Sequence variants of a minibinder against a Pasteurella multocida THUMP domain

The target is the THUMP domain of ribosomal RNA large subunit methyltransferase K/L from Pasteurella multocida.

Target sequence: TQYRVLLWTRLASRILLPIVTCKVYSDLDLYSAVVGQNWLDYFDEKAHFMVDFNGTNREIRHTQFGAMRVKDGIVDYFERVGKPRPNVDKSQPDIRIHAYLNREELVISLDL

Starting minibinder sequence: GRRYTLYVEFSDGRTATVDADVRPDVYILTVRFDGFEETRRVPPKSKGPPKGLQPFREVRGPILESAERLLILSIAEELARNQ

Backbone model:
Amino acid sequence: TQYRVLLWTRLASRILLPIVTCKVYSDLDLYSAVVGQNWLDYFDEKAHFMVDFNGTNREIRHTQFGAMRVKDGIVDYFERVGKPRPNVDKSQPDIRIHAYLNREELVISLDL
Amino acid sequence: GRRYTLYVEFSDGRTATVDADVRPDVYILTVRFDGFEETRRVPPKSKGPPKGLQPFREVRGPILESAERLLILSIAEELARNQ
């Protein structure tokens, strides 16, 4: 008689702290929401960050483009407030940014 | 104390909410999922501010300590299993 081993997998995978919640009807809406956020409340320019962008809609049709616009908005925020640009680093980030777009609803969170 | 609203994302895409009230000598965690909720009161293992939330300071590590993170995930999984 052959026995199968059932393996438990973890059902809960991440804890998210929402930072930006907005409606996105164009890629300018996405950028504007990001650049308008006070990112220094969460990390400084010495942090390495990465963006994981999930979901698409009629205006933001590719997650890679969405991720780029989020990165651009964060970097431009730091330049606007007179700070050096923070580094983007997917391999060993200090800060993981999680963006989720469902229809027009965008939520950007810290992945804790 | 400092108050956070957090979301736990399950592997199947469902979410639970967490209200974390961080006081000087106790964390009050309320986890809610699908109409169920559980509140736990725990002493914090660290009383310093999270490194990633201090303005103009070098970013170091996550907002939650590892033990608090694991506890929150464990509570959320327990609520999900009671479905």

All structures and mutation effects described here are computed predictions, not measurements.

1. The V8Y+F56R variant is dropped, as it is predicted to bind worse than the starting sequence, which remains the working design. Before mutation, V8 in the binder's first strand only grazes target A12, R14 and I15, and F56 in the binder's helix lies at the edge of contact with target D44. The candidate cannot be placed reliably on the target, so its contacts are unknown. Added bulk at position 8 or a charge replacing the ring at 56 could be responsible.

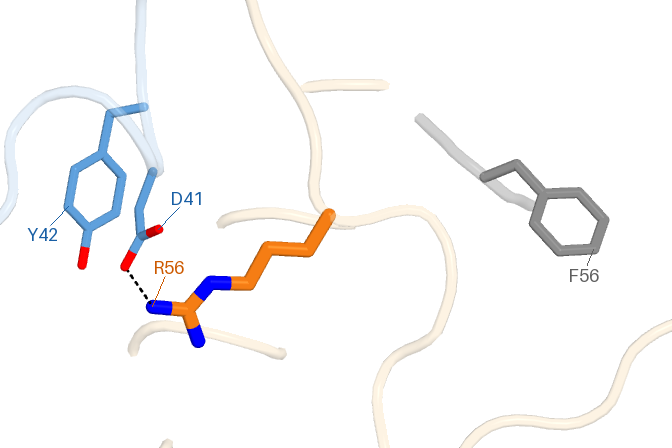
F56R near target D41 and Y42, with the old binder laid onto the new pose, the old side chain in gray, the new one in orange and target residues in blue. Only one of the repeated predictions is pictured each time, with dashes for its possible hydrogen bonds; the description keeps to bonds found in a majority of the models.

2. The predicted binding outcome for V8Q+E58K, relative to the working design, is a loss. Binder V8 touches the target only lightly, and E58 in the helix has no consistent partner there. The mutations make a strand position polar and reverse a charge on the helix, and no dependable binding mode emerges. Valine may help to maintain the binder's strand, but the contacts do not explain the result.

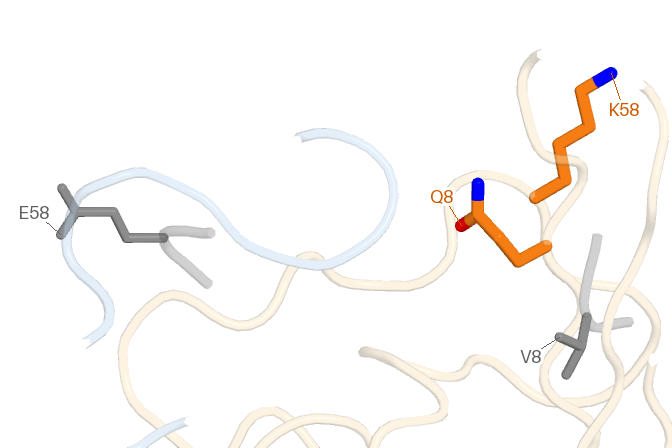
V8Q+E58K, with the old binder superposed on the new pose and no target residue near enough to draw.

3. The computed effect of V59D+L70Y is unfavorable for binding. Both positions lie in the binder's helix, neither engages the target steadily in the working design, and the candidate's placement is uncertain. An indirect cause is plausible, since exchanging aliphatic side chains for a carboxylate and a larger ring could disturb the binder's own packing.

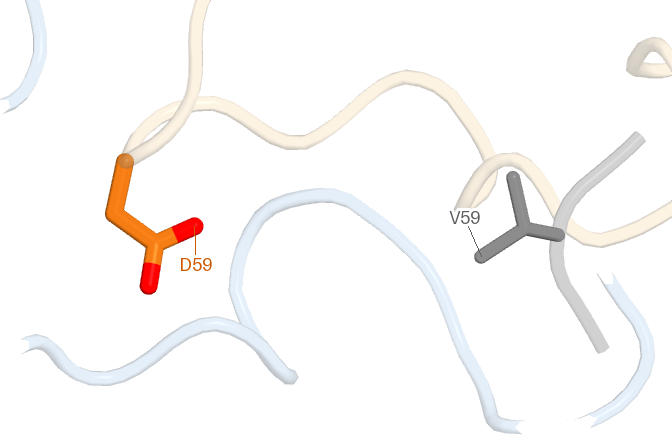
V59D, with the old binder overlaid on the new pose and no target residue within drawing range.

4. E9Y+G52L is flagged as a predicted loss of affinity. In the working design, binder E9 in the first strand forms backbone hydrogen bonds with target S13 and R14, and its side chain lies against that arginine in a salt bridge. Binder G52, in a loop, just brushes target Y42 and F43. The candidate has no well-defined pose. Tyrosine cannot supply the negative charge that suits target R14, which may explain the loss, although leucine could also restrict the loop.

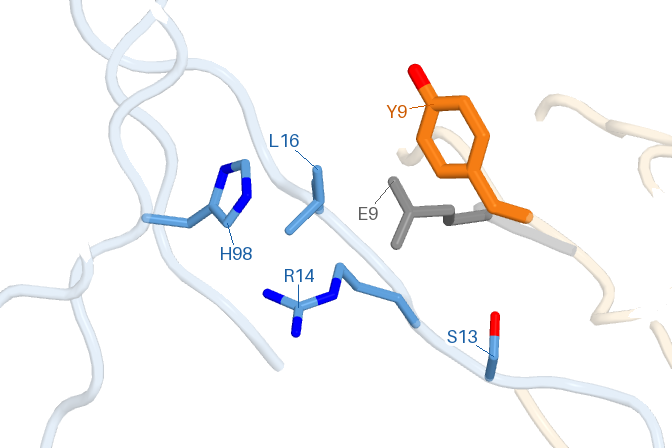
E9Y with target S13, R14, L16 and H98.

5. Modelled binding by the L6M+L64H variant trails that of the working design. Binder L6, in the first strand, rests against target I15, L17 and L112, while binder L64 reaches I15 and L112 from the helix. Both mutations therefore alter the covering of one hydrophobic patch. Flexible methionine and more polar histidine may fit it less well, but the new complex is too uncertain to show this.

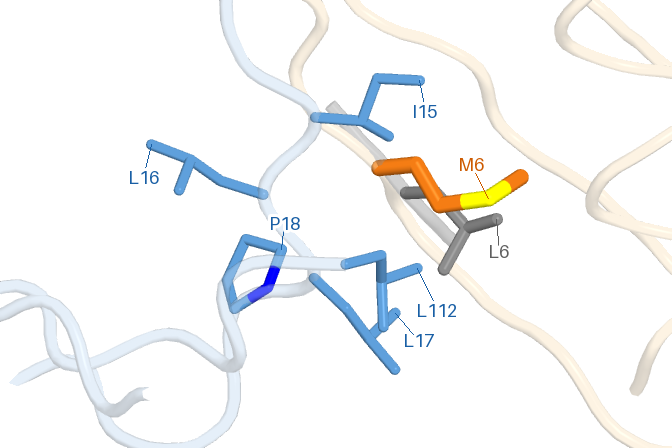
L6M with target I15, L16, L17, P18 and L112.

6. In mutant S11D, predicted target binding is diminished. Binder S11 sits in the loop after the first strand and shares a main-chain hydrogen bond with target L11. Aspartate could in principle make the same bond, and no trustworthy pose is obtained, so the contacts leave the loss unexplained.

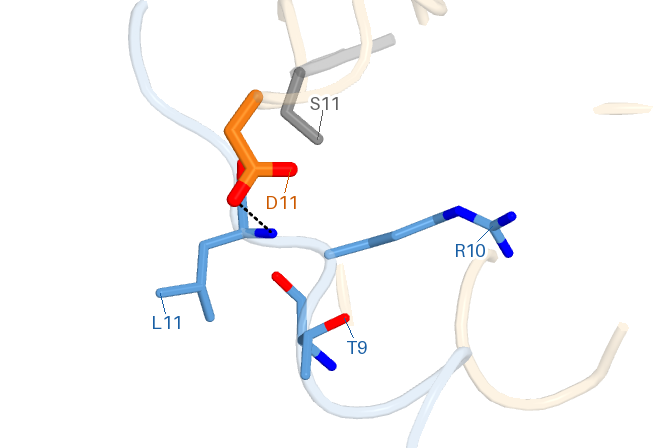
S11D with target T9, R10 and L11.

7. The Y7M+V8I variant is expected to bind the target worse and is set aside. Within the binder's first strand, Y7 pairs its backbone with target L16 and leans on target P18, whereas V8 makes only marginal contact. The candidate does not settle into a clear orientation. Aromatic rings stack well against proline, so removing the tyrosine may be costly, but its effect cannot be separated from that of the larger isoleucine.

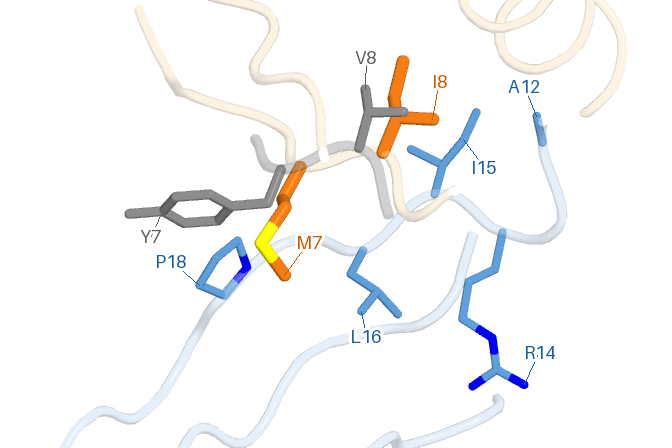
Y7M+V8I with target A12, R14, I15, L16 and P18.

8. For S74E, the predicted binding outcome against the working design is a loss. Binder S74 lies in the helix without a persistent target contact, and the position of the glutamate variant on the target is unresolved. The contacts do not reveal why a longer, charged side chain is disfavored here.

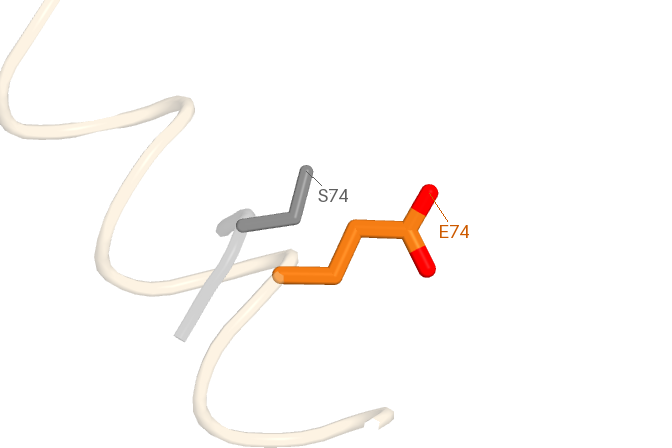
S74E, with the old binder laid onto the new pose and no target residue close enough to appear.

9. The modelled effect of L64Y is unfavorable for binding. The original leucine in the binder's helix nestles against target I15 and L112, and the tyrosine variant yields no reliable arrangement. In this sequence background, the larger, more rigid side chain may be hard to accommodate. The starting sequence is still the working design.

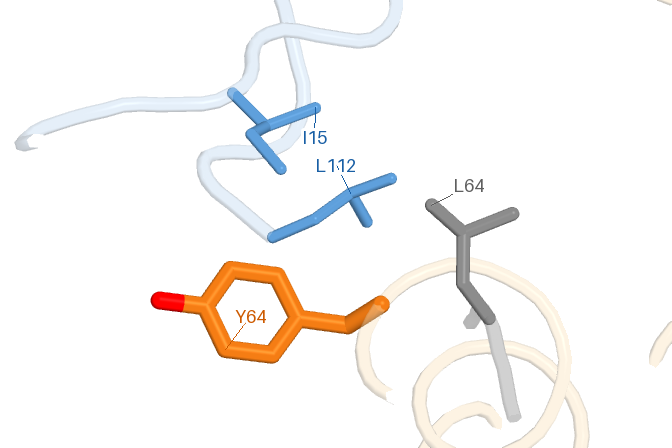
L64Y near target I15 and L112, with the old binder superposed on the new pose.

10. S11D+E77D is flagged as a large predicted gain in affinity and becomes the working design. In the binder's loop, D11 keeps the backbone hydrogen bond to target L11 and now also lies against target R10. In the helix, E77 originally touches target R10 and A12 and hydrogen bonds to the backbone of target L11 and A12, but the shorter D77 has no stable target contact. The pose shifts. Binder F10 and D12 meet target R10, and binder R14 comes near that same positive charge, a possible repulsion. Binder L6 and L64 lose contact with target L112, and binder R69 loses its hydrogen bond to that residue's backbone. Because S11D alone is unfavorable, the gain depends on E77D, though whether E77D would suffice by itself is untested. Shortening residue 77 may let the loop settle around target R10.

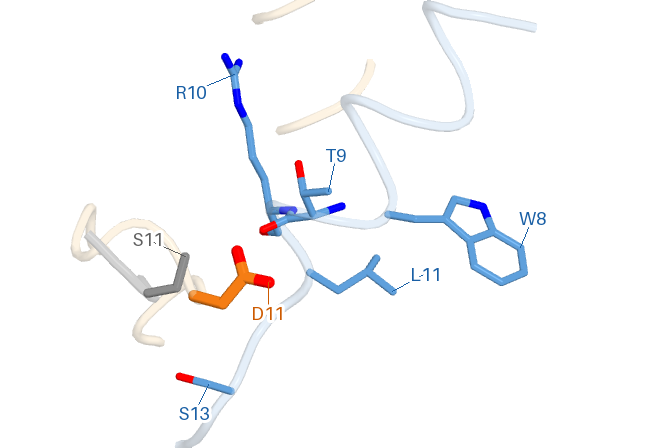
S11D with target W8, T9, R10, L11 and S13.

11. Predicted binding by the D11E+I75E variant falls behind that of the new working design. At binder loop position 11, glutamate contacts target T9 and A12 instead of R10, and its backbone hydrogen bond moves from target L11 to A12. In the helix, replacing I75 trades hydrophobic contact with target Y3 and L7 for a salt bridge to target R10. Binder E9 also loses its hydrogen bonds to target S13, and binder F10 leaves target R10. The salt bridge apparently fails to offset the poorer strand pairing and nonpolar contact, and neither mutation is kept.

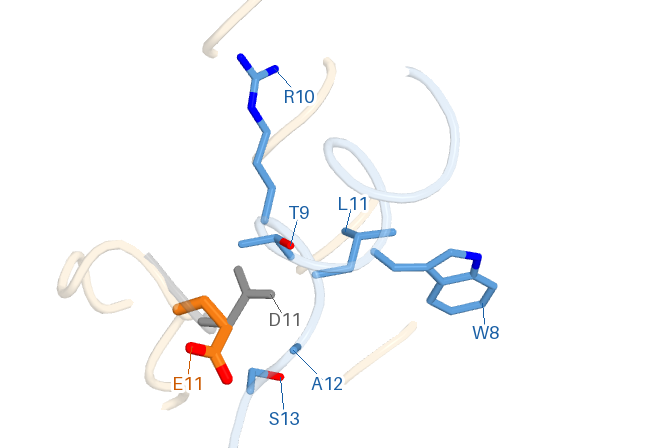
D11E with target W8, T9, R10, L11, A12 and S13.

12. In mutant P62A+L64Y, computed target binding is enhanced, and both helix mutations are carried forward. Binder position 62 has no lasting target contact as either proline or alanine. At position 64, leucine touches only target I15, whereas tyrosine spreads across target A12, R14 and I15. The broader ring may cover this surface better, and removing proline may stabilize the helix. Since L64Y is unfavorable in the starting sequence, any benefit from it seems to require the shifted pose, P62A or both.

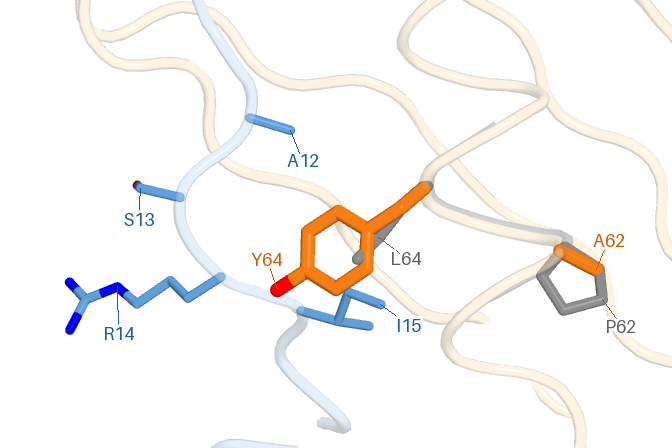
P62A+L64Y with target A12, S13, R14 and I15.

13. The D11Q variant is predicted to bind slightly better and is kept as the working design. Binder Q11 retains the contact with target R10 and the main-chain bond to target L11. It adds main-chain pairing with target R10, further hydrogen bonds to the backbone of target W8 and L11, and contact with target T9 and L11. Unlike a carboxylate, the glutamine amide can donate hydrogen bonds, which may suit the backbone carbonyls exposed where this target helix ends.

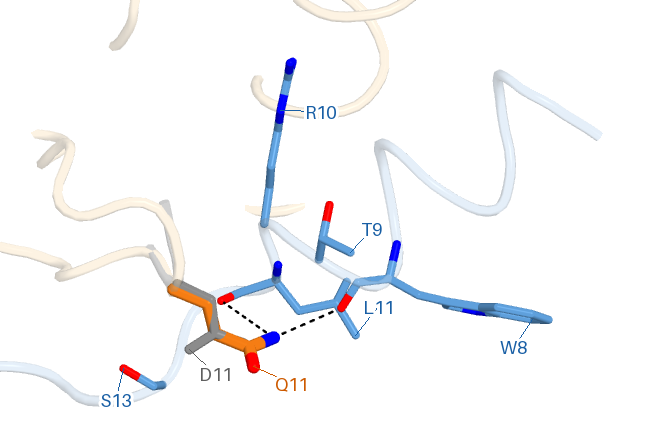
D11Q with target W8, T9, R10, L11 and S13.

14. The predicted binding outcome for G52I is essentially no change from the working design, and the mutation is not adopted. Glycine in this binder loop scarcely reaches target D41 and Y42, while isoleucine sits against both. However, binder Q11 loses its hydrogen bond to target W8, and binder L53 loses contact with target L110. These changes may roughly cancel.

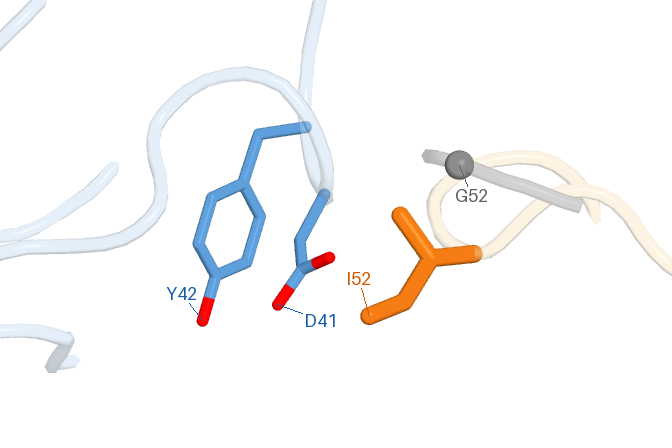
G52I with target D41 and Y42.

The best design overall is candidate 13, which carries S11Q+P62A+L64Y+E77D relative to the start. It is predicted to bind far better than the starting sequence, and its interface is modelled with confidence.

Final sequence: GRRYTLYVEFQDGRTATVDADVRPDVYILTVRFDGFEETRRVPPKSKGPPKGLQPFREVRGAIYESAERLLILSIADELARNQ

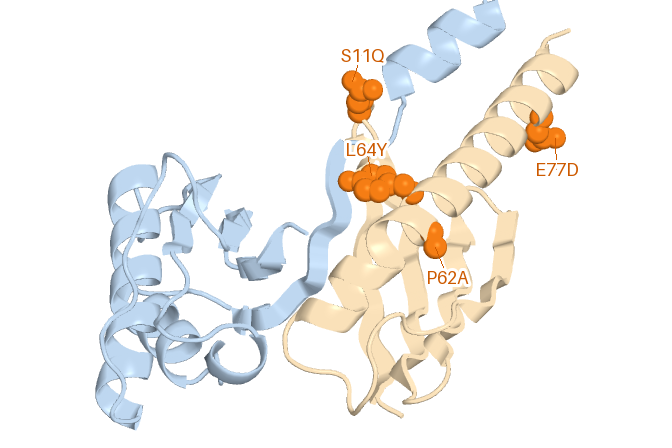
The whole final complex, with the target in pale blue, the binder in pale orange and the side chains that differ from the start as orange spheres.

For this target, the predictions favor a binder strand that pairs with the backbone of target S13, R14 and L16. Along that strand, the final design has an acid at position 9 for target R14, an aromatic ring at 7 for target P18, and hydrophobic side chains at 4 and 6 that together cover target I15 and L17. In the following loop, glutamine at 11 bonds to the target backbone and is slightly preferred to aspartate. Target R10 is met by binder F10, Q11 and L71, with salt bridges from binder D12 and E78.

On the binder's helix, the favored surface is largely nonpolar. Binder L53 and F56 together cover target L17, Y42, L110 and L112, with binder R60 hydrogen bonding to the L112 backbone. Binder I63 and Y64 meet target I15, and binder L71, I75 and L79 lie along the target helix bearing Y3, L6 and L7. The predictions prefer the shorter acid at binder position 77 when 11 is aspartate, and tyrosine at 64 in the shifted pose together with alanine at 62. Changes to avoid, on the evidence of paired mutations, include removing the acid at binder position 9 or the ring at 7, replacing V8, and putting a charge at 56, 59 or 75. Glutamate at 74 is disfavored on its own in the starting sequence. Such preferences depend on context, as S11D and L64Y each lower predicted binding alone yet appear in combinations that raise it.